The binder studied here covered a largely nonpolar surface on a vertebrate FERM domain-containing protein, formed by a helical stretch near the end of the target chain and the loop leading into it.

Target sequence: MPNVLKVYLENGQTKAFRFESSTTVKDIVLTLQEKLSIRSIAHFALVLEEQYNLAKIHLLHEEELIAQVVQKRDSHDYRCLFRVCFVPRDPLDLLQEDPVAFEYLYLQVTLGLGEIMV

Starting binder, a 93-residue miniprotein: DAKKIFLKALRYLYYLLKNNASEEDIEDALSEFEGAANDFFGSKDGFFYDKDSEFFKKNPKKAREQDETAYRPFLIFEEVARRVLRRRRRRRR

The two are predicted to dock like this:
């Protein structure tokens, strides 16, 4: 579908975002923060993951335009993930101050190692 | 099945941290988690995230941007557990 970005979450959900030529990565991240009740987005980022080569993960900068991100790449070869990419110096702060981020980190580990273990 | 044992140990440690379990329970779970992680990942390499993977070999700039501690998410739970235990020990003194 034109002008729709699918974002895959570590909780197993997929969110679809309609975007315009001016929509930035930060706009998507802030919308996700609201929808997921995340206290701080500093730990999260959007990344592009290649479907056939996990060695090619591209961290998206918050000022990048979504339209340019998707148009520079063959869309059937990538998917967009929203995941924890930055951990505070004292990780106890996640448990105490941002339990949603702490939970997403847990899901990121367990799903990344094989959720099919269920 | 080392993977299943590791995931169970991680889930149990996570549950104990979220529920502010006793120091003794967290210590036992942490010890079991470390053993399970070593069994699953190969302990003598100190491996918790494969920075030598094809991803990092082909993307050296990304390897530099992704600090090993920032991309070793299962080690974060171990570190959280260790800091919880250290904080409780200091409070008892």

All structures were modeled, so every effect on binding is a prediction rather than a measurement.

At the start, the binder's first and fourth helices lay across target residues from Val87 to Met117. Each candidate added mutations to the baseline, the best design up to that point. Mutated positions always belong to the binder.

## Candidate 1

Tyrosine 14 to phenylalanine came with alanine 70 to arginine. Tyr14, in the first helix, had rested against the target's Phe102, Glu103 and Tyr106, while Ala70, in the fourth, had no lasting contact. The predicted interface was better than the baseline's, and both mutations were kept.

Phe14 retained the same neighbors, suggesting that the hydroxyl was dispensable, and Arg70 reached the target's Ile116. The binder's Lys18 also gained a salt bridge to Glu103. Either mutation could have driven the gain.

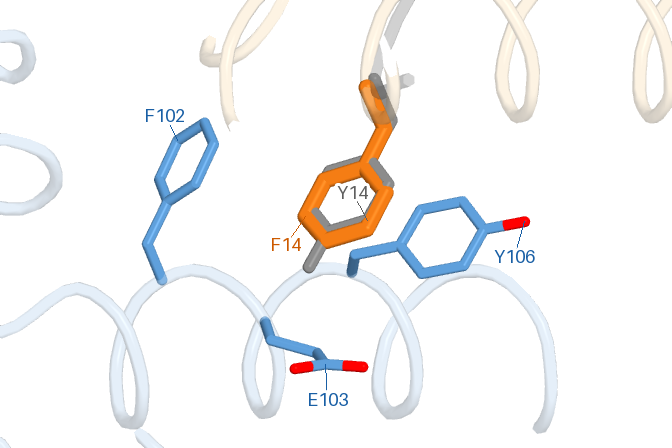
Tyrosine 14 to phenylalanine beside Phe102, Glu103 and Tyr106, with the old side chain gray, the new one orange and target residues blue. Throughout, dashed lines are the polar contacts of just the one model drawn; the discussion ignores those that don't recur across predictions.

## Candidate 2

The fourth helix received phenylalanine 77 to asparagine, glutamate 79 to glutamine and valine 84 to isoleucine. Phe77 had nestled against the target's Phe102, Leu105 and Tyr106, Glu79 against Pro91, and Val84 against Leu92. The mutations were predicted to weaken binding greatly and were discarded.

No reliable bound arrangement emerged. Replacing a large ring with a small polar amide on a hydrophobic patch was the likeliest cause, although it was not tested alone.

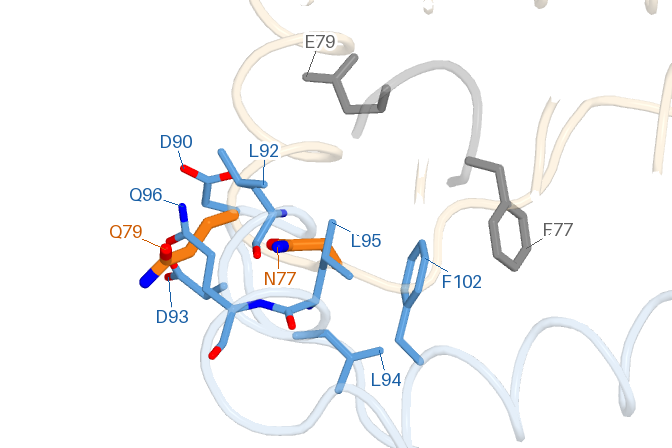
Phenylalanine 77 to asparagine and glutamate 79 to glutamine, overlaid on the earlier pose near target Leu92, Leu95 and Phe102.

## Candidate 3

This candidate combined leucine 17 to methionine, glutamate 79 to tyrosine and valine 80 to tyrosine. Leu17, in the first helix, had touched the target's Phe102, Glu79 had met Pro91, and Val80 had sat among Pro91, Leu92 and Phe102. With these changes, engagement was expected to be severely impaired, and the baseline stood.

The model could not place the binder with confidence. Tyrosine may have been too bulky for the space that valine filled.

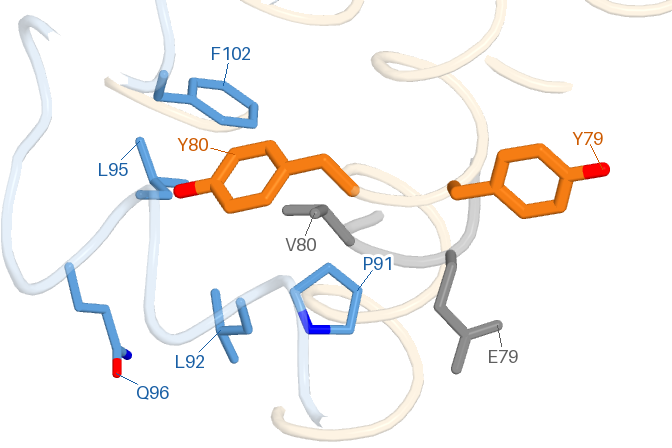
Valine 80 to tyrosine and glutamate 79 to tyrosine, overlaid on the earlier pose near target Pro91, Leu92 and Phe102.

## Candidate 4

Lysine 3 to valine was paired with proline 73 to isoleucine. Lys3, early in the first helix, had touched the target's Met117, and Pro73, in the fourth, Val109. The result was a far looser predicted binder and was set aside.

Its placement was uncertain. Both new side chains branch near the backbone and can fit awkwardly in helices, but the contacts offered no clear explanation.

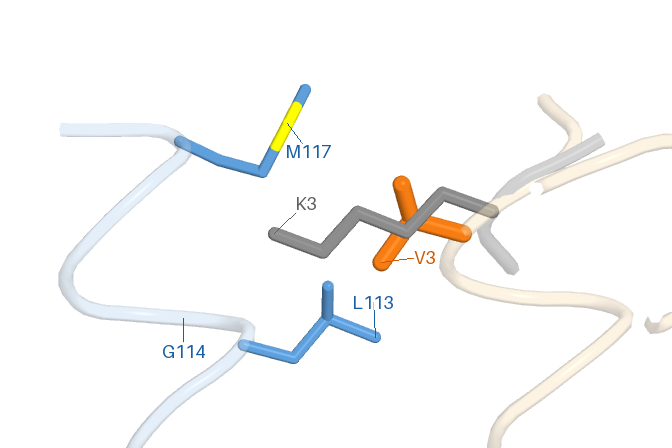
Lysine 3 to valine, overlaid on the earlier pose near target Leu113, Gly114 and Met117.

## Candidate 5

Phenylalanine 14 to leucine came with valine 80 to threonine. Both old residues had bordered the target's Phe102, with Phe14 also touching Glu103 and Tyr106, and Val80 touching Pro91 and Leu92. The modeled interface was much worse than the baseline's, so neither was kept.

No convincing complex formed. Leucine lacks a flat aromatic face, and threonine, though shaped like valine, brings a hydroxyl into nonpolar surroundings. Either could have been costly.

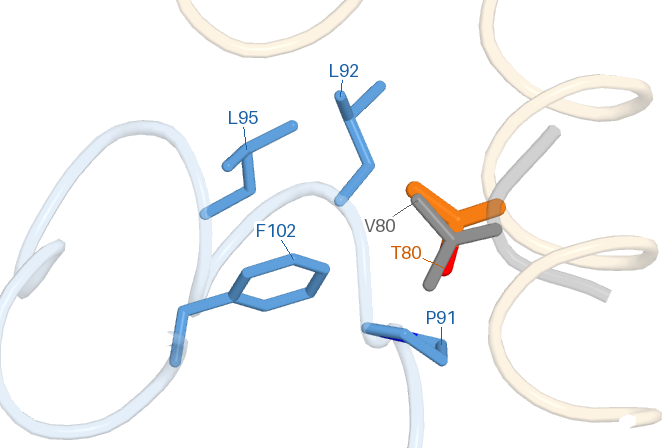
Valine 80 to threonine beside target Pro91, Leu92, Leu95 and Phe102.

## Candidate 6

The mutations were leucine 10 to histidine and arginine 70 to leucine. Leu10, in the first helix, had leaned on the target's Tyr106, and Arg70 on Ile116. The pair was predicted to weaken binding sharply and was dropped.

The binder had no dependable position. Histidine may have been too polar for leucine's place, though losing the arginine could also have mattered.

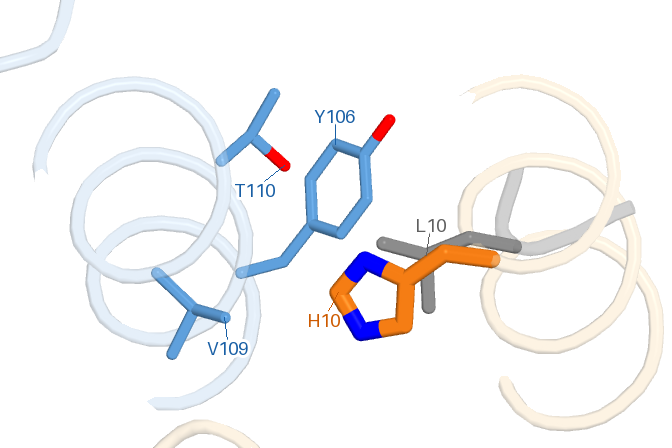
Leucine 10 to histidine beside target Tyr106, Val109 and Thr110.

## Candidate 7

Arginine 11 to tryptophan accompanied arginine 87 to serine. Arg11, in the first helix, had lain against the target's Tyr106, while Arg87, late in the fourth, had hydrogen-bonded to Gln96. Engagement was expected to be impaired, and the baseline remained.

Trp11 still touched Tyr106, but Ser87 made no lasting contact, and the binder's Phe47 left the target's Ile116. Serine was probably too short to reach Gln96, which may explain part of the decline.

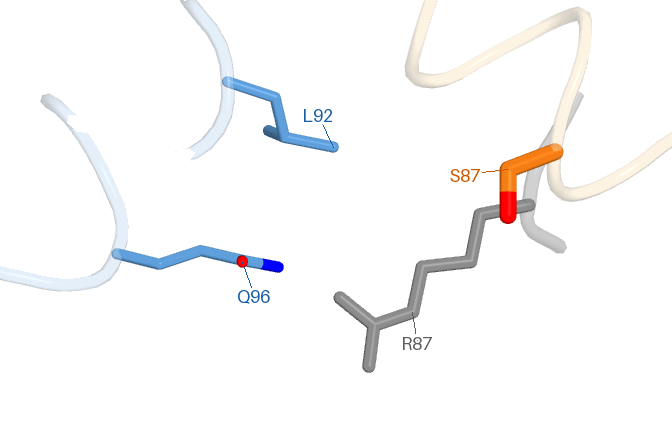
Arginine 87 to serine beside target Leu92 and Gln96.

## Candidate 8

Leucine 7 to arginine was tried with valine 84 to alanine. Leu7, in the first helix, had contacted the target's Leu113, and Val84 had contacted Leu92. This was a much looser predicted binder than the baseline and went no further.

No trustworthy pose was found. Each mutation plausibly disturbed a contact with a target leucine, one by adding charge and the other by removing bulk.

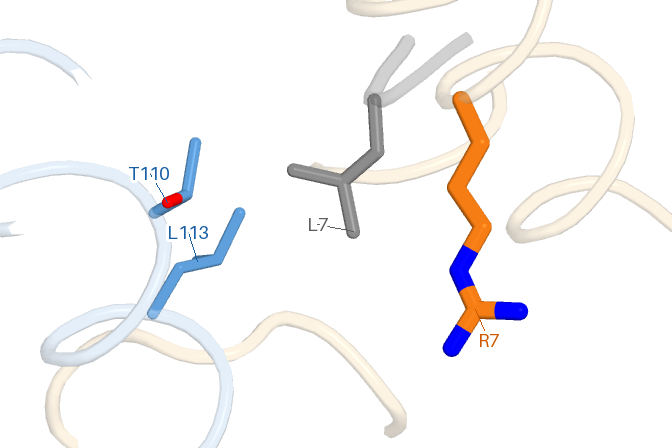
Leucine 7 to arginine, overlaid on the earlier pose near target Thr110 and Leu113.

## Candidate 9

This candidate combined isoleucine 5 to arginine, threonine 69 to glutamine and valine 84 to leucine. Of the old residues, only Val84 had steadily touched the target, at Leu92. The predicted interface improved on the baseline's, and all three were carried forward.

Leu84 stayed on Leu92, while Arg5 and Gln69, in the first and fourth helices, made no steady contact. The binder's Lys3 and Phe47 lost touch with Met117 and Ile116. Leucine may have fitted better or stabilized its helix, but the contacts did not explain the gain.

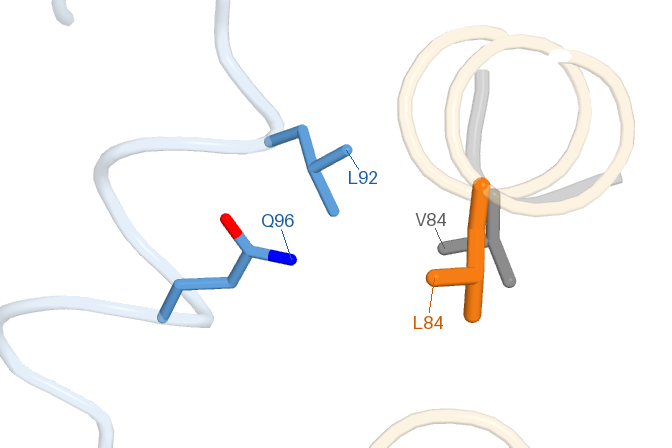
Valine 84 to leucine beside target Leu92 and Gln96.

## Candidate 10

Leucine 7 to asparagine came with leucine 84 to lysine. By then Leu7 only grazed the target's Glu115, while Leu84 rested on Leu92. The mutations were predicted to weaken binding and were not kept.

Asn7 touched Leu113 and Lys84 still met Leu92, but the binder's Gln66 and Ile76 lost their contacts with Ala55 and Val87. Polar side chains were probably poorer partners for the two target leucines.

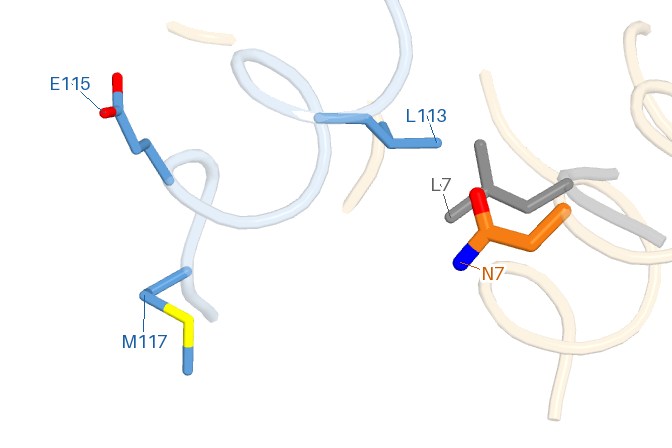
Leucine 7 to asparagine beside target Leu113, Glu115 and Met117.

## Candidate 11

Leucine 17 to tyrosine was paired with leucine 84 to methionine. These leucines had touched the target's Phe102 and Leu92, respectively. Engagement was expected to suffer badly, leaving the baseline in place.

The model settled on no credible complex. Position 17 may have needed leucine's particular shape, since methionine there had also appeared in a much weaker predicted binder, but neither substitution was isolated.

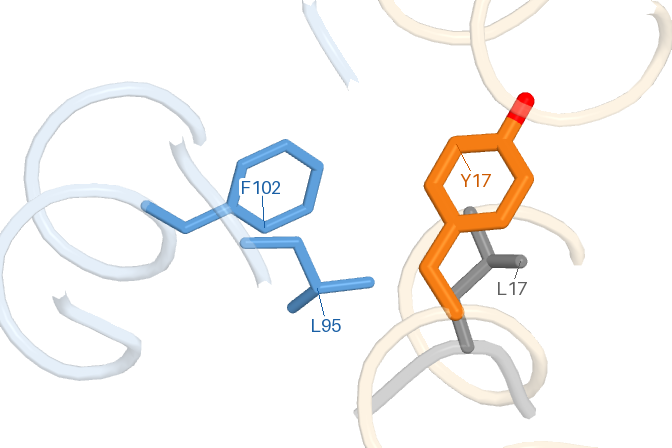
Leucine 17 to tyrosine beside target Leu95 and Phe102.

## Candidate 12

Phenylalanine 14 to leucine returned, now with phenylalanine 48 to methionine. Phe14 had lain against the target's Phe102, Glu103 and Tyr106, and Phe48, in a loop, against Leu113. The predicted binder was far looser than the baseline and was discarded.

Its position was again unresolved. Leu14 had now fared poorly with different companions, supporting the inference that the ring mattered.

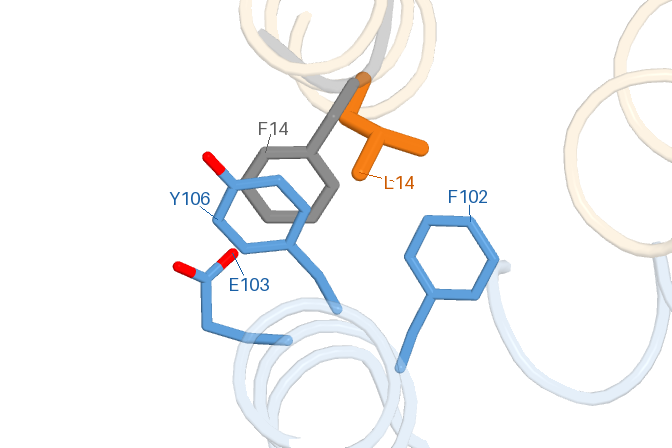
Phenylalanine 14 to leucine beside target Phe102, Glu103 and Tyr106.

## Candidate 13

The fourth helix received arginine 70 to isoleucine and glutamate 79 to asparagine. Arg70 had no steady target contact in this baseline, while Glu79 touched Pro91. The modeled interface was much worse, and both mutations were dropped.

No reliable pose emerged, and the sparse contacts did not explain why. Both mutations removed a charge and introduced a poorer helix former, so the effect may have been indirect.

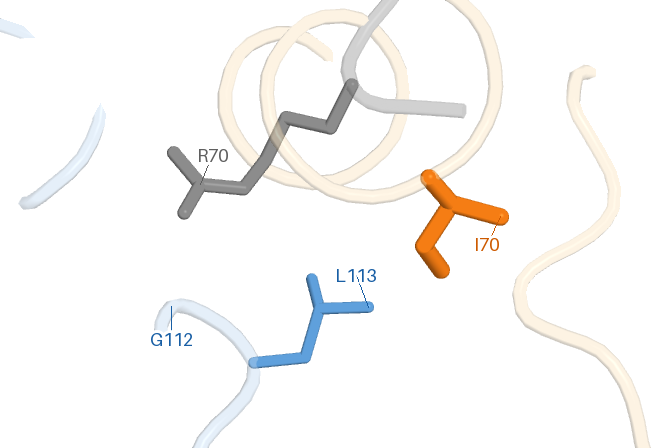
Arginine 70 to isoleucine, overlaid on the earlier pose near target Gly112 and Leu113.

## Candidate 14

The mutations were isoleucine 76 to leucine, phenylalanine 77 to methionine and arginine 87 to valine, all in the fourth helix. Ile76 had touched the target's Val87 and Leu105, Phe77 had met Phe102, Leu105 and Tyr106, and Arg87 had bonded to Gln96. They were predicted to weaken binding greatly and were set aside.

The binder could not be confidently placed. Nonpolar character alone may not have replaced the ring at 77, and valine's side chain could not supply the hydrogen bond.

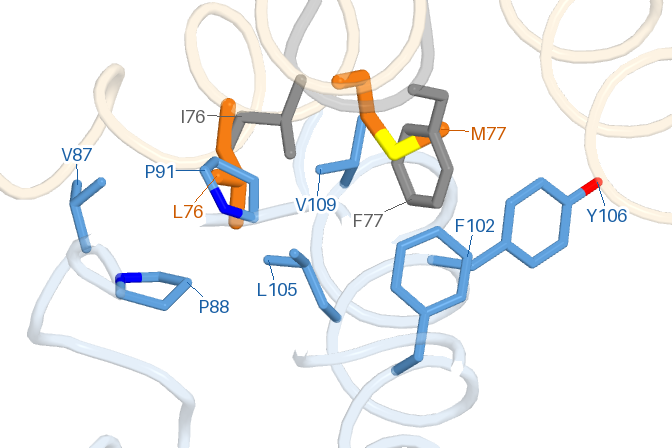
Isoleucine 76 to leucine and phenylalanine 77 to methionine near target Val87, Phe102, Leu105 and Tyr106.

## Candidate 15

Phenylalanine 77 to aspartate came with arginine 83 to tyrosine. Phe77 had covered the target's Phe102, Leu105 and Tyr106. Arg83, further along the same helix, had lain on Pro91 and Leu92 and formed a salt bridge with Asp90. Engagement was expected to be severely impaired, so the baseline stood.

No convincing arrangement appeared. The pair put a charge where a hydrophobic ring had been and removed Asp90's positive partner, both plausible penalties.

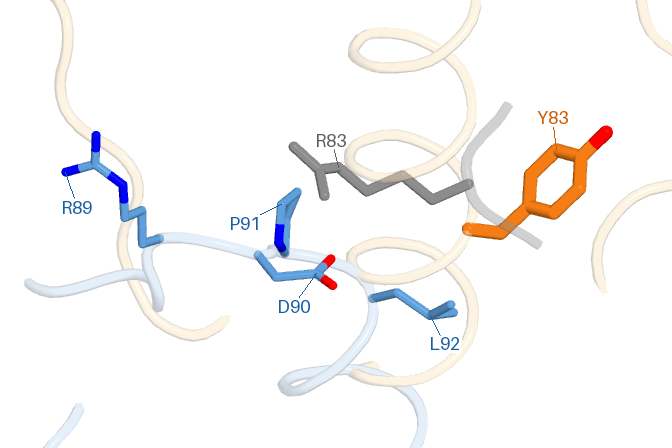
Arginine 83 to tyrosine, overlaid on the earlier pose near target Asp90, Pro91 and Leu92.

## Candidate 16

This candidate combined phenylalanine 14 to isoleucine, leucine 17 to methionine and arginine 87 to leucine. Phe14 and Leu17 had shared the target's Phe102, with Phe14 also meeting Glu103 and Tyr106, while Arg87 had bonded to Gln96. It was a far looser predicted binder and was not kept.

The pose was undetermined. Reshaping the packing around Phe102 and removing the hydrogen bond could each have contributed.

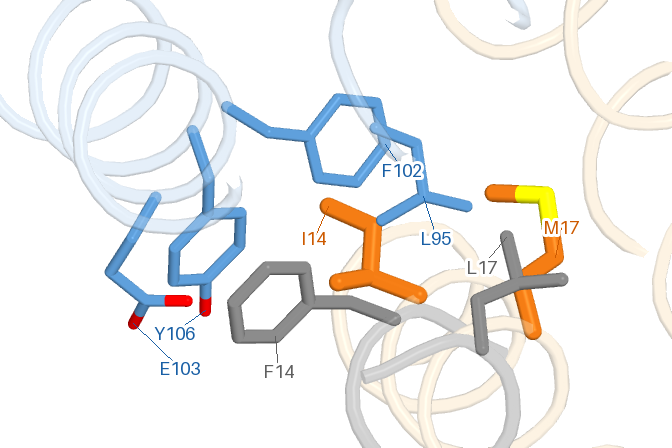
Phenylalanine 14 to isoleucine and leucine 17 to methionine near target Leu95, Phe102, Glu103 and Tyr106.

## Candidate 17

The fourth helix received glutamine 66 to arginine and phenylalanine 74 to alanine. Gln66 had touched the target's Ala55, and Phe74 had pressed against Val109 and Leu113. The predicted interface was better than the baseline's, and both mutations were carried forward.

Arg66 stayed on Ala55, while Ala74 only brushed Val109. This ring was apparently dispensable, though the contacts did not reveal the source of the gain.

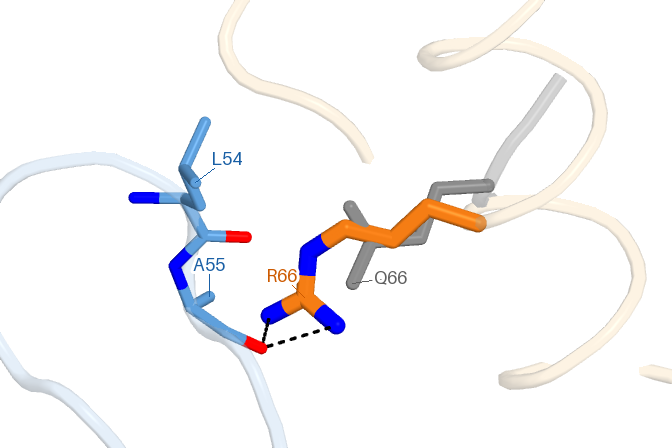
Glutamine 66 to arginine beside target Leu54 and Ala55.

## Candidate 18

Lysine 62 to glutamate, proline 73 to glutamate and isoleucine 76 to valine all fell in the fourth helix. Lys62 had no lasting contact, Pro73 had skimmed the target's Leu105 and Val109, and Ile76 had rested on Val87 and Leu105. The mutations were predicted to strengthen binding and were kept.

The binder shifted. Glu62 reached the target's Ala55 and Lys56, Glu73 lay on Leu105 and hydrogen-bonded to Gln108, and Val76 kept isoleucine's partners. The binder's Lys3 and Leu7 left Leu113, while Lys3 gained a salt bridge to Glu115. The new polar contacts, or removing a proline from the helix, may have helped, but no mutation could be credited alone.

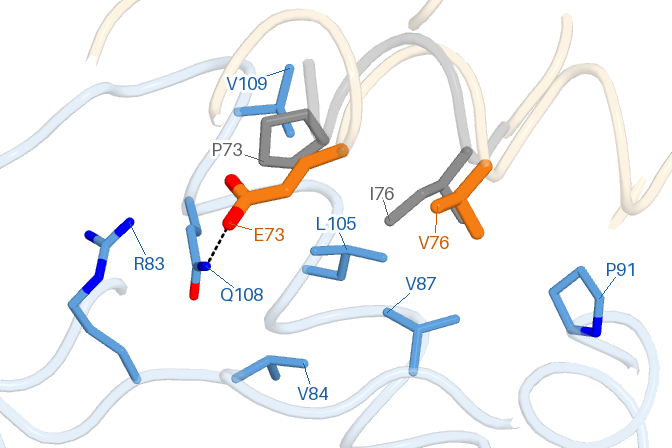
Isoleucine 76 to valine and proline 73 to glutamate near target Val87, Leu105, Gln108 and Val109.

## What the predictions favored

Candidate 18 was the best design overall, carrying the mutations of candidates 1, 9, 17 and 18. Its modeled interface was confident, and its predicted binding was far better than the starting binder's.

Final sequence: DAKKRFLKALRYLFYLLKNNASEEDIEDALSEFEGAANDFFGSKDGFFYDKDSEFFKKNPKEARERDEQRYREALVFEEVARRLLRRRRRRRR

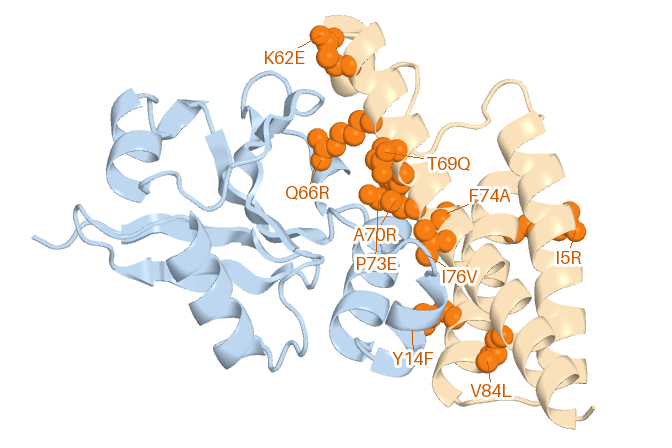
The final complex, with the target pale blue, the binder pale orange and side chains that differ from the start as orange spheres.

Because mutations always came in groups, preferences at single positions remained inferences. The predictions favored a closely fitted hydrophobic center, with binder rings at 14 and 77 against the target's Phe102 and Tyr106. Around them, Leu10 met Tyr106, Val109 and Thr110, Leu17 met Phe102, Val76 met Val87 and Leu105, and Val80 and Leu84 covered Leu92.

At the rim, they favored long polar side chains. The binder's Arg83 paired with Asp90, Arg87 with Gln96, Lys18 with Glu103 and Glu73 with Gln108. In the final pose, its Lys3 and Arg70 also formed salt bridges with Glu115, and Arg66 with Glu49, despite lying near the target's like-charged Arg83.

The predictions argued against removing the rings at 14 or 77, placing polar groups at 7, 10, 80 or 84, and adding bulk at 17 or 80. Candidates that replaced the binder's Arg70, Glu79, Arg83 or Arg87 also all had weaker predicted binding. The favored binder kept its nonpolar center snug and surrounded it with side chains matched to the target's charges and hydrogen-bonding groups.